Student: The target is the single-stranded DNA-binding protein from Nocardioides, possibly just one domain of it.
Target sequence: MKTGKEPDKTEDTTVVVNEVRLQGRLSRDPESRTLPSGDEMWTFLLVVPRPPGGRSRQSVDAIDCVVWGGRVRASVAGWAADDVVEVSGPLRKRFFQGGSGAASRVEVEVTAGRMVKRAAARREASA
Starting binder: QQVTRRELDEYRRIIQEAARNTRSPAARRFADRVERTMLEAYRNGDADSFWVFYLMEQLNDYFSR

Predicted starting complex, target first:
Amino acid sequence: MKTGKEPDKTEDTTVVVNEVRLQGRLSRDPESRTLPSGDEMWTFLLVVPRPPGGRSRQSVDAIDCVVWGGRVRASVAGWAADDVVEVSGPLRKRFFQGGSGAASRVEVEVTAGRMVKRAAARREASA
Amino acid sequence: QQVTRRELDEYRRIIQEAARNTRSPAARRFADRVERTMLEAYRNGDADSFWVFYLMEQLNDYFSR
Repeated sequence: MKTGKEPDKTEDTTVVVNEVRLQGRLSRDPESRTLPSGDEMWTFLLVVPRPPGGRSRQSVDAIDCVVWGGRVRASVAGWAADDVVEVSGPLRKRFFQGGSGAASRVEVEVTAGRMVKRAAARREASA
Repeated sequence: QQVTRRELDEYRRIIQEAARNTRSPAARRFADRVERTMLEAYRNGDADSFWVFYLMEQLNDYFSR
């Protein structure tokens, strides 16, 4: 009887499915911060419309997004409030200890993104 | 929504213990960079709980290798 756990670990037969694709409007300019490694980390809040006729009275979801690096970082640096963008990447849940106790947040770790529609005021300026 | 000074000092204590307990000069320098980054953010009013937690995750990831 073959029962080794090491072969299963080394064979990498696990299928991982964790991909979110969203389109929405930036509520504010993306922010950058420099990690201790020297790399830039970018964050933004993406406002995603809900389909009409749903069960909730909420019309949008505000989704936290983070960019750790890669080519998409250069794209995000050019984004601004009210731009409409499309992003994709895995969904992550983080836990942290704050002053008022334990808390958690869910965020999309964006690995790809593109401009869908630049905000009207900036479209005129860049034409 | 910056962390309090008490919370900051607690995180700093953890970072400083990690720095003291390693034999690796590179790991010690990394821990120092984490602490400096956190203190600079605090001085600027930018040390919110999310940023501080990301910094602590960076420390933990480095010291797990």
Everything said here about structure or binding is computed, not measured. The first mutant is Phe30→Thr, on the binder's helix 2. Keep or toss, binding-wise?

Tutor: Toss; predicted binding worsens. In the starting design, Phe30 lies against the target's Pro36. The mutant has no pose reliable enough to read, so its new contacts are unknown. A likely reason is that Thr, smaller and more polar, offers that proline less hydrophobic surface. The working design keeps Phe30.

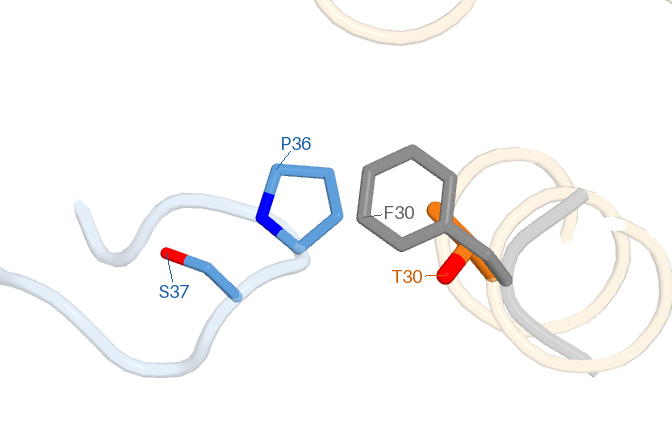
Phe30→Thr near the target's Pro36 and Ser37, with the old side chain gray, the new one orange and the target's residues blue; the variant is laid onto the earlier pose. Throughout, dashed lines are the polar contacts of just the one model drawn; the discussion ignores those that don't recur across predictions.

Student: Next come three changes together: Glu7→Tyr on helix 1, with Phe50→Tyr and Leu55→Met on helix 3. Do they strengthen how the binder holds onto the target?

Tutor: No, binding is predicted to get weaker. Before the changes, Glu7's side chain hydrogen-bonds to the backbone of the target's Gly99, Phe50 packs against its Arg105, and Leu55 rests on its Pro36. No dependable pose shows what replaces these, and the contacts can't say which change does the harm. None is carried forward.

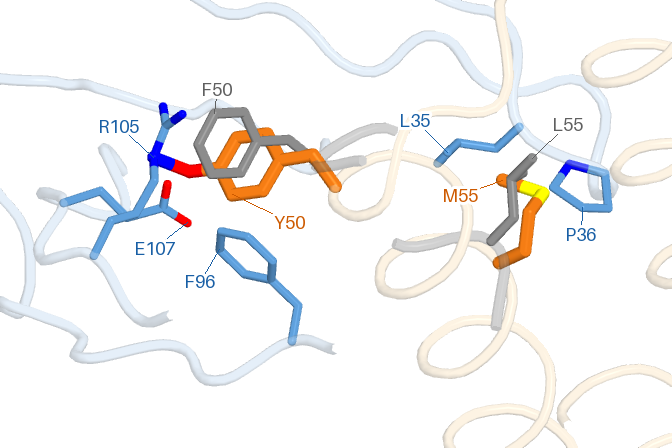
Phe50→Tyr and Leu55→Met, with the target's Leu35, Pro36, Phe96, Arg105 and Glu107.

Student: Now Tyr11→Phe on helix 1, Arg33→Asn on helix 2 and Phe53→Arg on helix 3. If that mutant were built, would it beat the working design?

Tutor: Probably not; it is predicted to fall short. Tyr11 and the binder's Arg33 use their side chains to hydrogen-bond to the target's backbone, at Gln97 and Pro36 respectively. Phe53 packs on the target's Phe95 and Phe96. The new pose is too uncertain to interpret, but putting a charged Arg among those aromatic rings is a plausible part of the problem. The working design is unchanged.

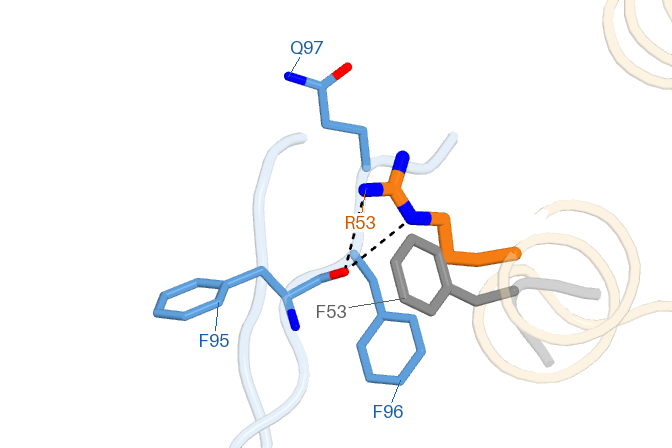
Phe53→Arg beside the target's Phe95, Phe96 and Gln97.

Student: Asp48→Pro, in the loop before helix 3. Does it raise binding?

Tutor: It doesn't; it is predicted to lower it by a wide margin. Asp48 forms a salt bridge with the target's Arg33. Pro has no charge to offer that arginine, which probably explains at least part of the loss, although the mutant's own pose can't be trusted. Asp48 stays.

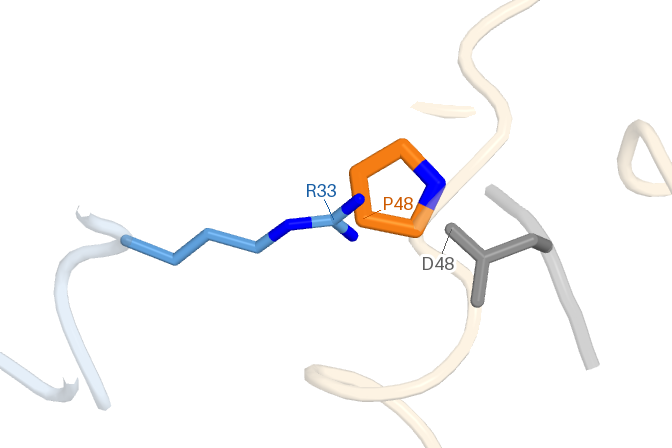
Asp48→Pro facing the target's Arg33, with the variant laid onto the earlier pose.

Student: Phe50→Val, at the start of helix 3. Keep or toss?

Tutor: Either; predicted binding is about the same. Phe50 packs on the target's Arg105, and so does Val50. Both side chains are hydrophobic, so neither can pair with a charge here, which may be why the swap matters so little. The working design keeps Phe50.

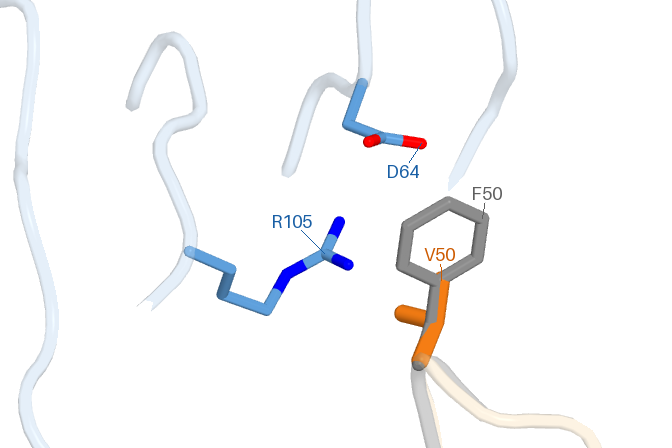
Phe50→Val near the target's Asp64 and Arg105, with the old binder laid onto the new pose.

Student: Same position, but Phe50→Arg. Does that strengthen the hold?

Tutor: Yes, it is predicted to strengthen binding. Where Phe50 only packs on the target's Arg105, Arg50 forms salt bridges with the target's Asp64 and Glu107, hydrogen-bonds to the backbone of its Cys65, and packs on Thr43 and Asp64 too. It still sits close to Arg105, a like charge, but the two acidic partners presumably outweigh that. Arg50 joins the working design.

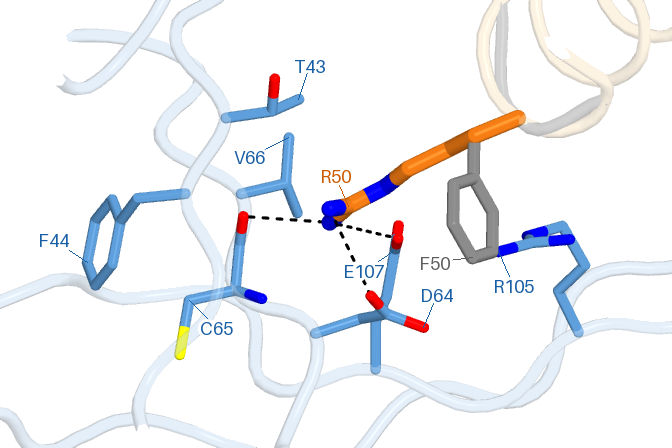
Phe50→Arg among the target's Thr43, Phe44, Asp64, Cys65, Val66, Arg105 and Glu107, with the old binder laid onto the new pose.

Student: With Arg50 in place, consider Gln58→Asp, further along helix 3. Would it beat the working design?

Tutor: Probably not; it is predicted to fall far short. Gln58 packs on the target's Leu35 and Pro36, and its side chain hydrogen-bonds to both the backbone and side chain of Ser37. Asp is shorter and adds a negative charge, which may not suit these surroundings. With no reliable pose, that remains a guess. Gln58 stays.

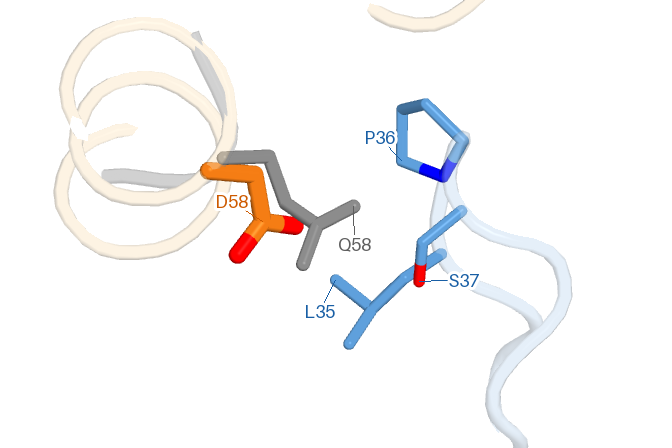
Gln58→Asp by the target's Leu35, Pro36 and Ser37, with the variant laid onto the earlier pose.

Student: Three at once: Val34→Pro on helix 2, and Arg50→Gln and Glu57→Lys on helix 3. Is binding raised?

Tutor: It isn't; it is predicted to be much lower. Val34 packs on the target's Pro36, Arg50 holds Asp64 and Glu107, and Glu57 has a salt bridge with the target's Arg94. Lys57 would set a positive charge against that arginine, a likely contributor, but the changes can't be separated and the pose is unclear. All three are dropped.

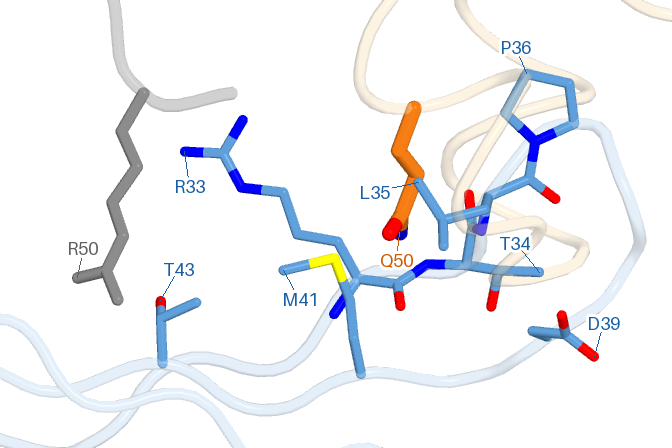
Arg50→Gln, drawn with the target's Arg33, Thr34, Leu35, Pro36, Asp39, Met41 and Thr43; the variant is laid onto the earlier pose.

Student: Ile14→Ala on helix 1, Asp46→Ser in the loop, and Gln58→Met on helix 3. Keep or toss?

Tutor: Toss; predicted binding worsens greatly. Ile14 packs on the target's Gly98, Asp46 uses its own backbone to hydrogen-bond with the target's Arg33, and Gln58 hydrogen-bonds to Ser37. Met can't replace Gln's side-chain hydrogen bonds, which may matter, but no trustworthy pose confirms it and the other two changes may share the blame. The working design stands.

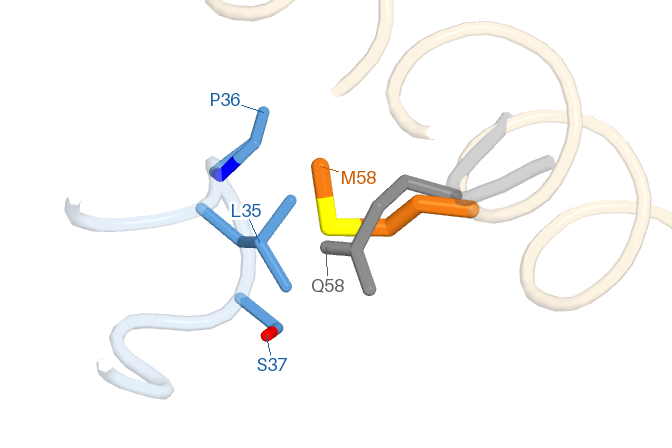
Gln58→Met near the target's Leu35, Pro36 and Ser37, with the variant laid onto the earlier pose.

Student: Asp46→Arg alone. Does it strengthen the binder's hold?

Tutor: No, predicted binding stays roughly where it was. Residue 46 touches the target's Arg33 through its backbone, and that hydrogen bond survives the change. Arg46 adds a salt bridge with the target's Glu31 but also brings a like charge close to Arg33, so gain and cost may roughly cancel. Asp46 stays in the working design.

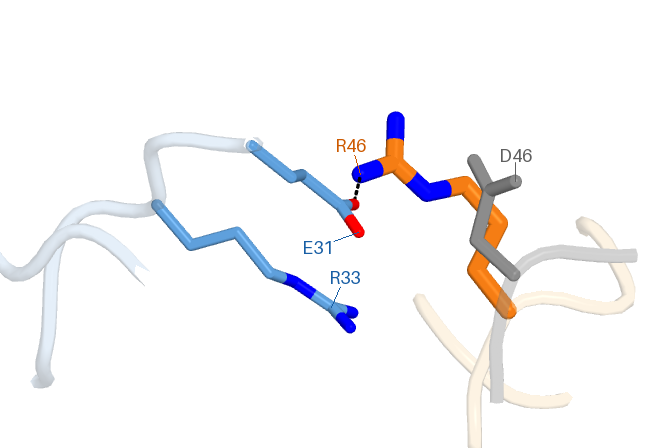
Asp46→Arg with the target's Glu31 and Arg33.

Student: Ile14→Val on helix 1, Phe30→Tyr on helix 2 and Phe53→Tyr on helix 3. Would this mutant come out ahead?

Tutor: Probably not; it is predicted to be far behind. Ile14 packs on the target's Gly98 and Phe30 on its Pro36, while Phe53 now reaches Arg94, Phe95, Phe96, Ala103 and Arg105. The two Tyr changes each add a polar hydroxyl to a hydrophobic ring, a possible cost. The pose is unreliable and no single change can be blamed, so none is kept.

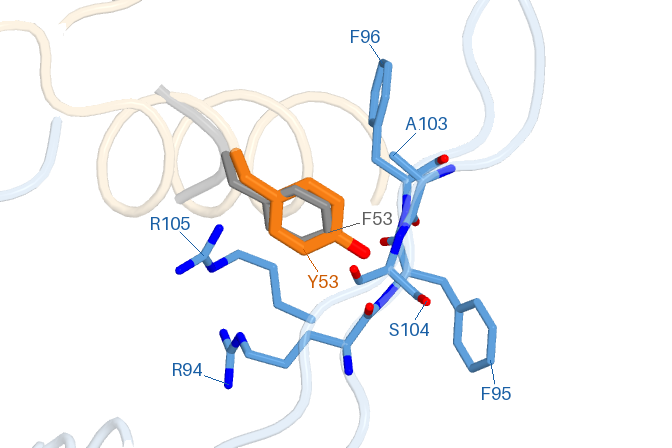
Phe53→Tyr among the target's Arg94, Phe95, Phe96, Ala103, Ser104 and Arg105, with the variant laid onto the earlier pose.

Student: Asp48→Pro in the loop, plus Glu57→Leu and Gln58→Asp on helix 3. Does that trio raise binding?

Tutor: It doesn't; it is predicted to lower it severely. At stake are Asp48's salt bridge with the target's Arg33, Glu57's with Arg94, and Gln58's hydrogen bonds to Ser37. Pro48 and Asp58 each do badly alone, so either could be responsible; Leu57 hasn't been isolated. The new contacts can't be read with confidence, and the working design doesn't change.

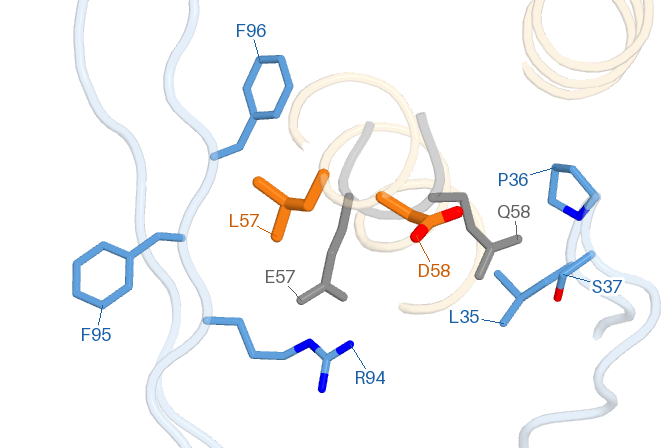
Gln58→Asp and Glu57→Leu near the target's Leu35, Pro36, Ser37, Arg94, Phe95 and Phe96, with the variant laid onto the earlier pose.

Student: Phe30→Trp and Val34→Lys on helix 2, with Glu57→Thr on helix 3. Keep or toss?

Tutor: Toss; binding is predicted to be much worse. Phe30 and Val34 both pack on the target's Pro36, and Glu57 pairs with its Arg94. Lys34 would put a charge where a small hydrophobic side chain meets proline, which is a reasonable suspect. Still, the three arrive together and the pose is uncertain. None carries over.

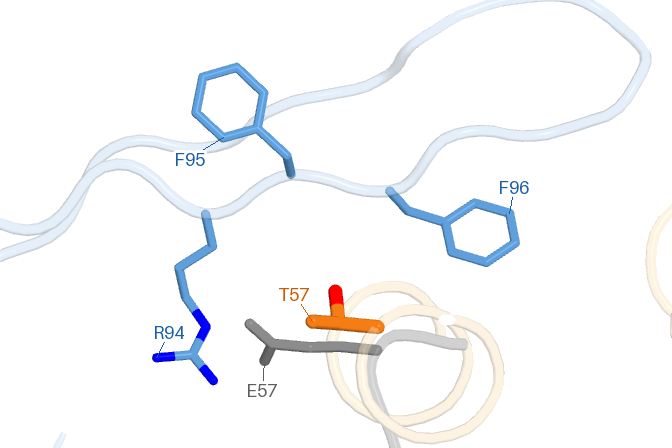
Glu57→Thr by the target's Arg94, Phe95 and Phe96, with the variant laid onto the earlier pose.

Student: Thr37→Arg on helix 2, with Glu57→Ala and Gln58→Met on helix 3. Does the hold get stronger?

Tutor: No, it is predicted to get far weaker. Thr37 only grazes the target's Pro36, so less is at stake there than at Glu57, which pairs with Arg94, or Gln58, which hydrogen-bonds to Ser37. Ala and Met can't make those polar contacts, a likely part of the loss. With no firm pose, the shares remain unknown. The working design holds.

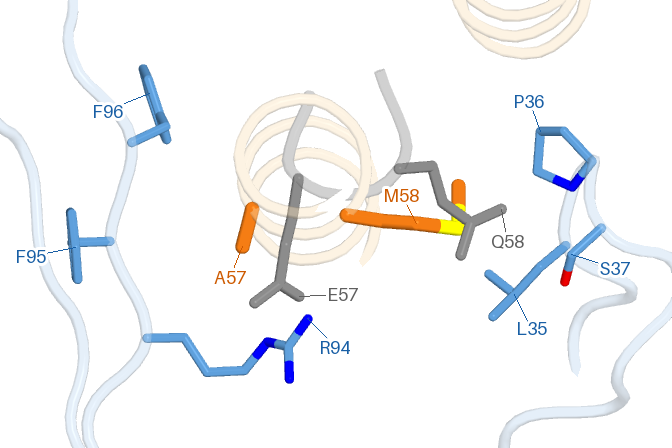
Gln58→Met and Glu57→Ala with the target's Leu35, Pro36, Ser37, Arg94, Phe95 and Phe96.

Student: Gln58→Tyr, by itself. Would it beat the working design?

Tutor: Probably not; it is predicted to trail badly. Gln58 both packs on the target's Leu35 and Pro36 and hydrogen-bonds to Ser37. Tyr is much bulkier and may not fit in that space, though the pose is too doubtful to show it. Gln58 remains.

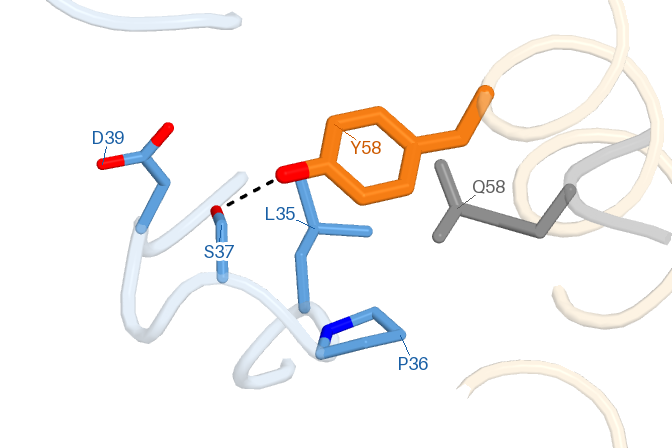
Gln58→Tyr near the target's Leu35, Pro36, Ser37 and Asp39.

Student: Val34→Thr on helix 2, with Phe53→His and Gln58→Lys on helix 3. Is binding raised?

Tutor: It isn't; the prediction is a large drop. Val34 packs on the target's Pro36, Phe53 on a patch including Phe95 and Phe96, and Gln58 bonds to Ser37. His is more polar than Phe, so it may suit that aromatic patch less well. No clear pose separates the three effects, and all are discarded.

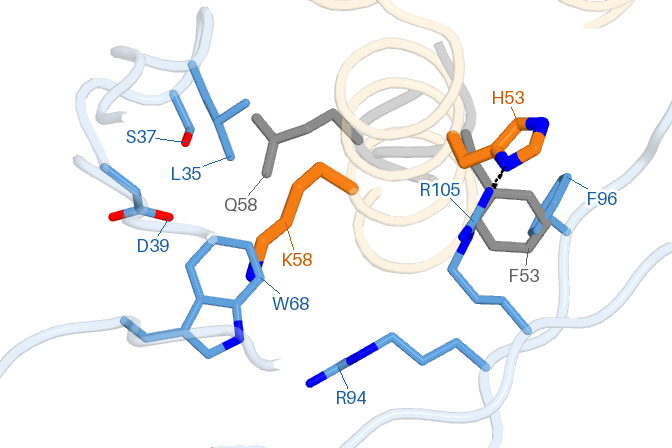
Phe53→His and Gln58→Lys with the target's Leu35, Ser37, Asp39, Trp68, Arg94, Phe96 and Arg105.

Student: Glu10→Arg, on helix 1. Keep or toss?

Tutor: Either; predicted binding is essentially unaffected. Glu10 has only slight contact with the target's Ser100, and Arg10 has only slight contact with Gln97. Glu7 gains packing on Gly99, but little else changes. Reversing a charge probably costs little where the side chain does so little. Glu10 stays.

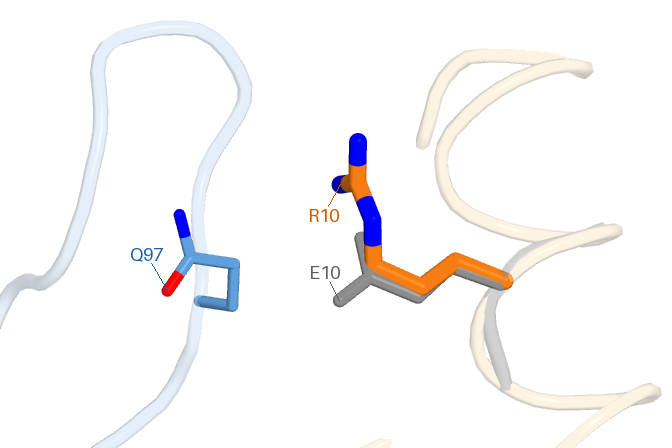
Glu10→Arg near the target's Gln97, with the old binder laid onto the new pose.

Student: Ala18→Arg on helix 1, with Glu57→Leu and Gln58→Asp on helix 3. Does this strengthen the hold?

Tutor: Yes, it is predicted to strengthen binding by a large margin. Residue 18 has no steady target contact before or after. Leu57 gives up the salt bridge with the target's Arg94 but packs on Arg94 and Phe96, while the binder's Asp61 now pairs with that arginine. Asp58 keeps the side-chain hydrogen bonds to Ser37, despite lying close to Asp39, a like charge. Asp58 does badly alone, so its company matters; perhaps losing Glu57's neighbouring negative charge helps. The split of credit is unknown, and all three changes join the working design.

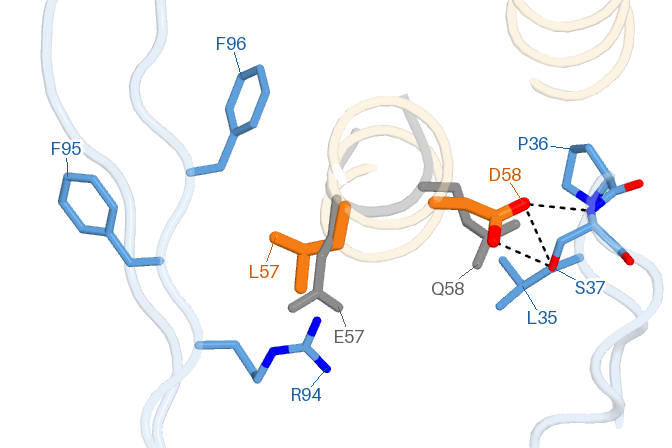
Gln58→Asp and Glu57→Leu with the target's Leu35, Pro36, Ser37, Arg94, Phe95 and Phe96.

Student: Asn60→Gln, near the end of helix 3. Would it beat this new working design?

Tutor: Probably not; they are predicted to be about even. Asn60 packs on the target's Phe96. Gln60 keeps that and adds side-chain hydrogen bonds to the backbone of Phe95 and Gln97, yet the prediction doesn't improve, and the contacts don't explain why. Asn60 stays.

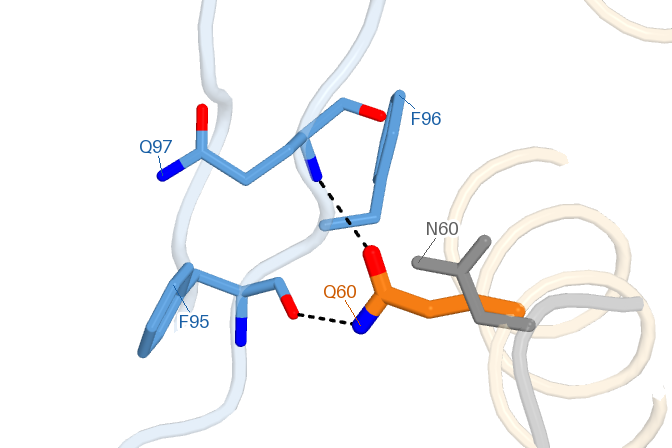
Asn60→Gln beside the target's Phe95, Phe96 and Gln97.

Student: So which design is the overall best?

Tutor: The one carrying Phe50→Arg, Ala18→Arg, Glu57→Leu and Gln58→Asp. It is predicted to bind far better than the starting design.
Final binder: QQVTRRELDEYRRIIQERARNTRSPAARRFADRVERTMLEAYRNGDADSRWVFYLMLDLNDYFSR

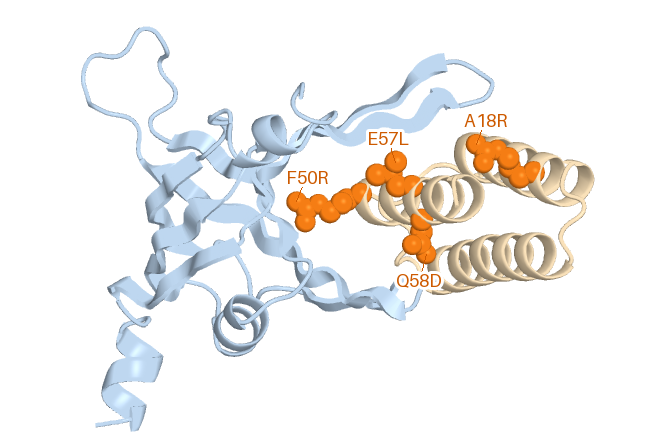
The whole final complex, with the target pale blue, the binder pale orange and the side chains that differ from the start shown as orange spheres.

Student: What does this target want from a binder?

Tutor: The predictions favor a helix 3 that carries most of the interface. Position 50 wants a positive charge for the target's Asp64 and Glu107; Phe and Val there are merely equivalent. Position 53 seems to want a plain aromatic facing Phe95 and Phe96, since Arg, Tyr and His all appear in losing mutants, though never alone. Positions 57 and 58 are best treated as a pair: Leu57 with Asp58 does well alongside Arg18, but Asp58 beside Glu57 does not, and Tyr58 also fails alone.

On helix 2, the target's Pro36 favors hydrophobic partners. Phe30 loses to Thr directly, and Val34's replacements fail only in company. In the loop, keep an acid at 48 for the target's Arg33 and avoid Pro. Position 46 works through its backbone and tolerates Arg, while 10 and 60 tolerate the single swaps tried. Trp51 and Tyr54 make many contacts but are never varied, so their importance is only inferred.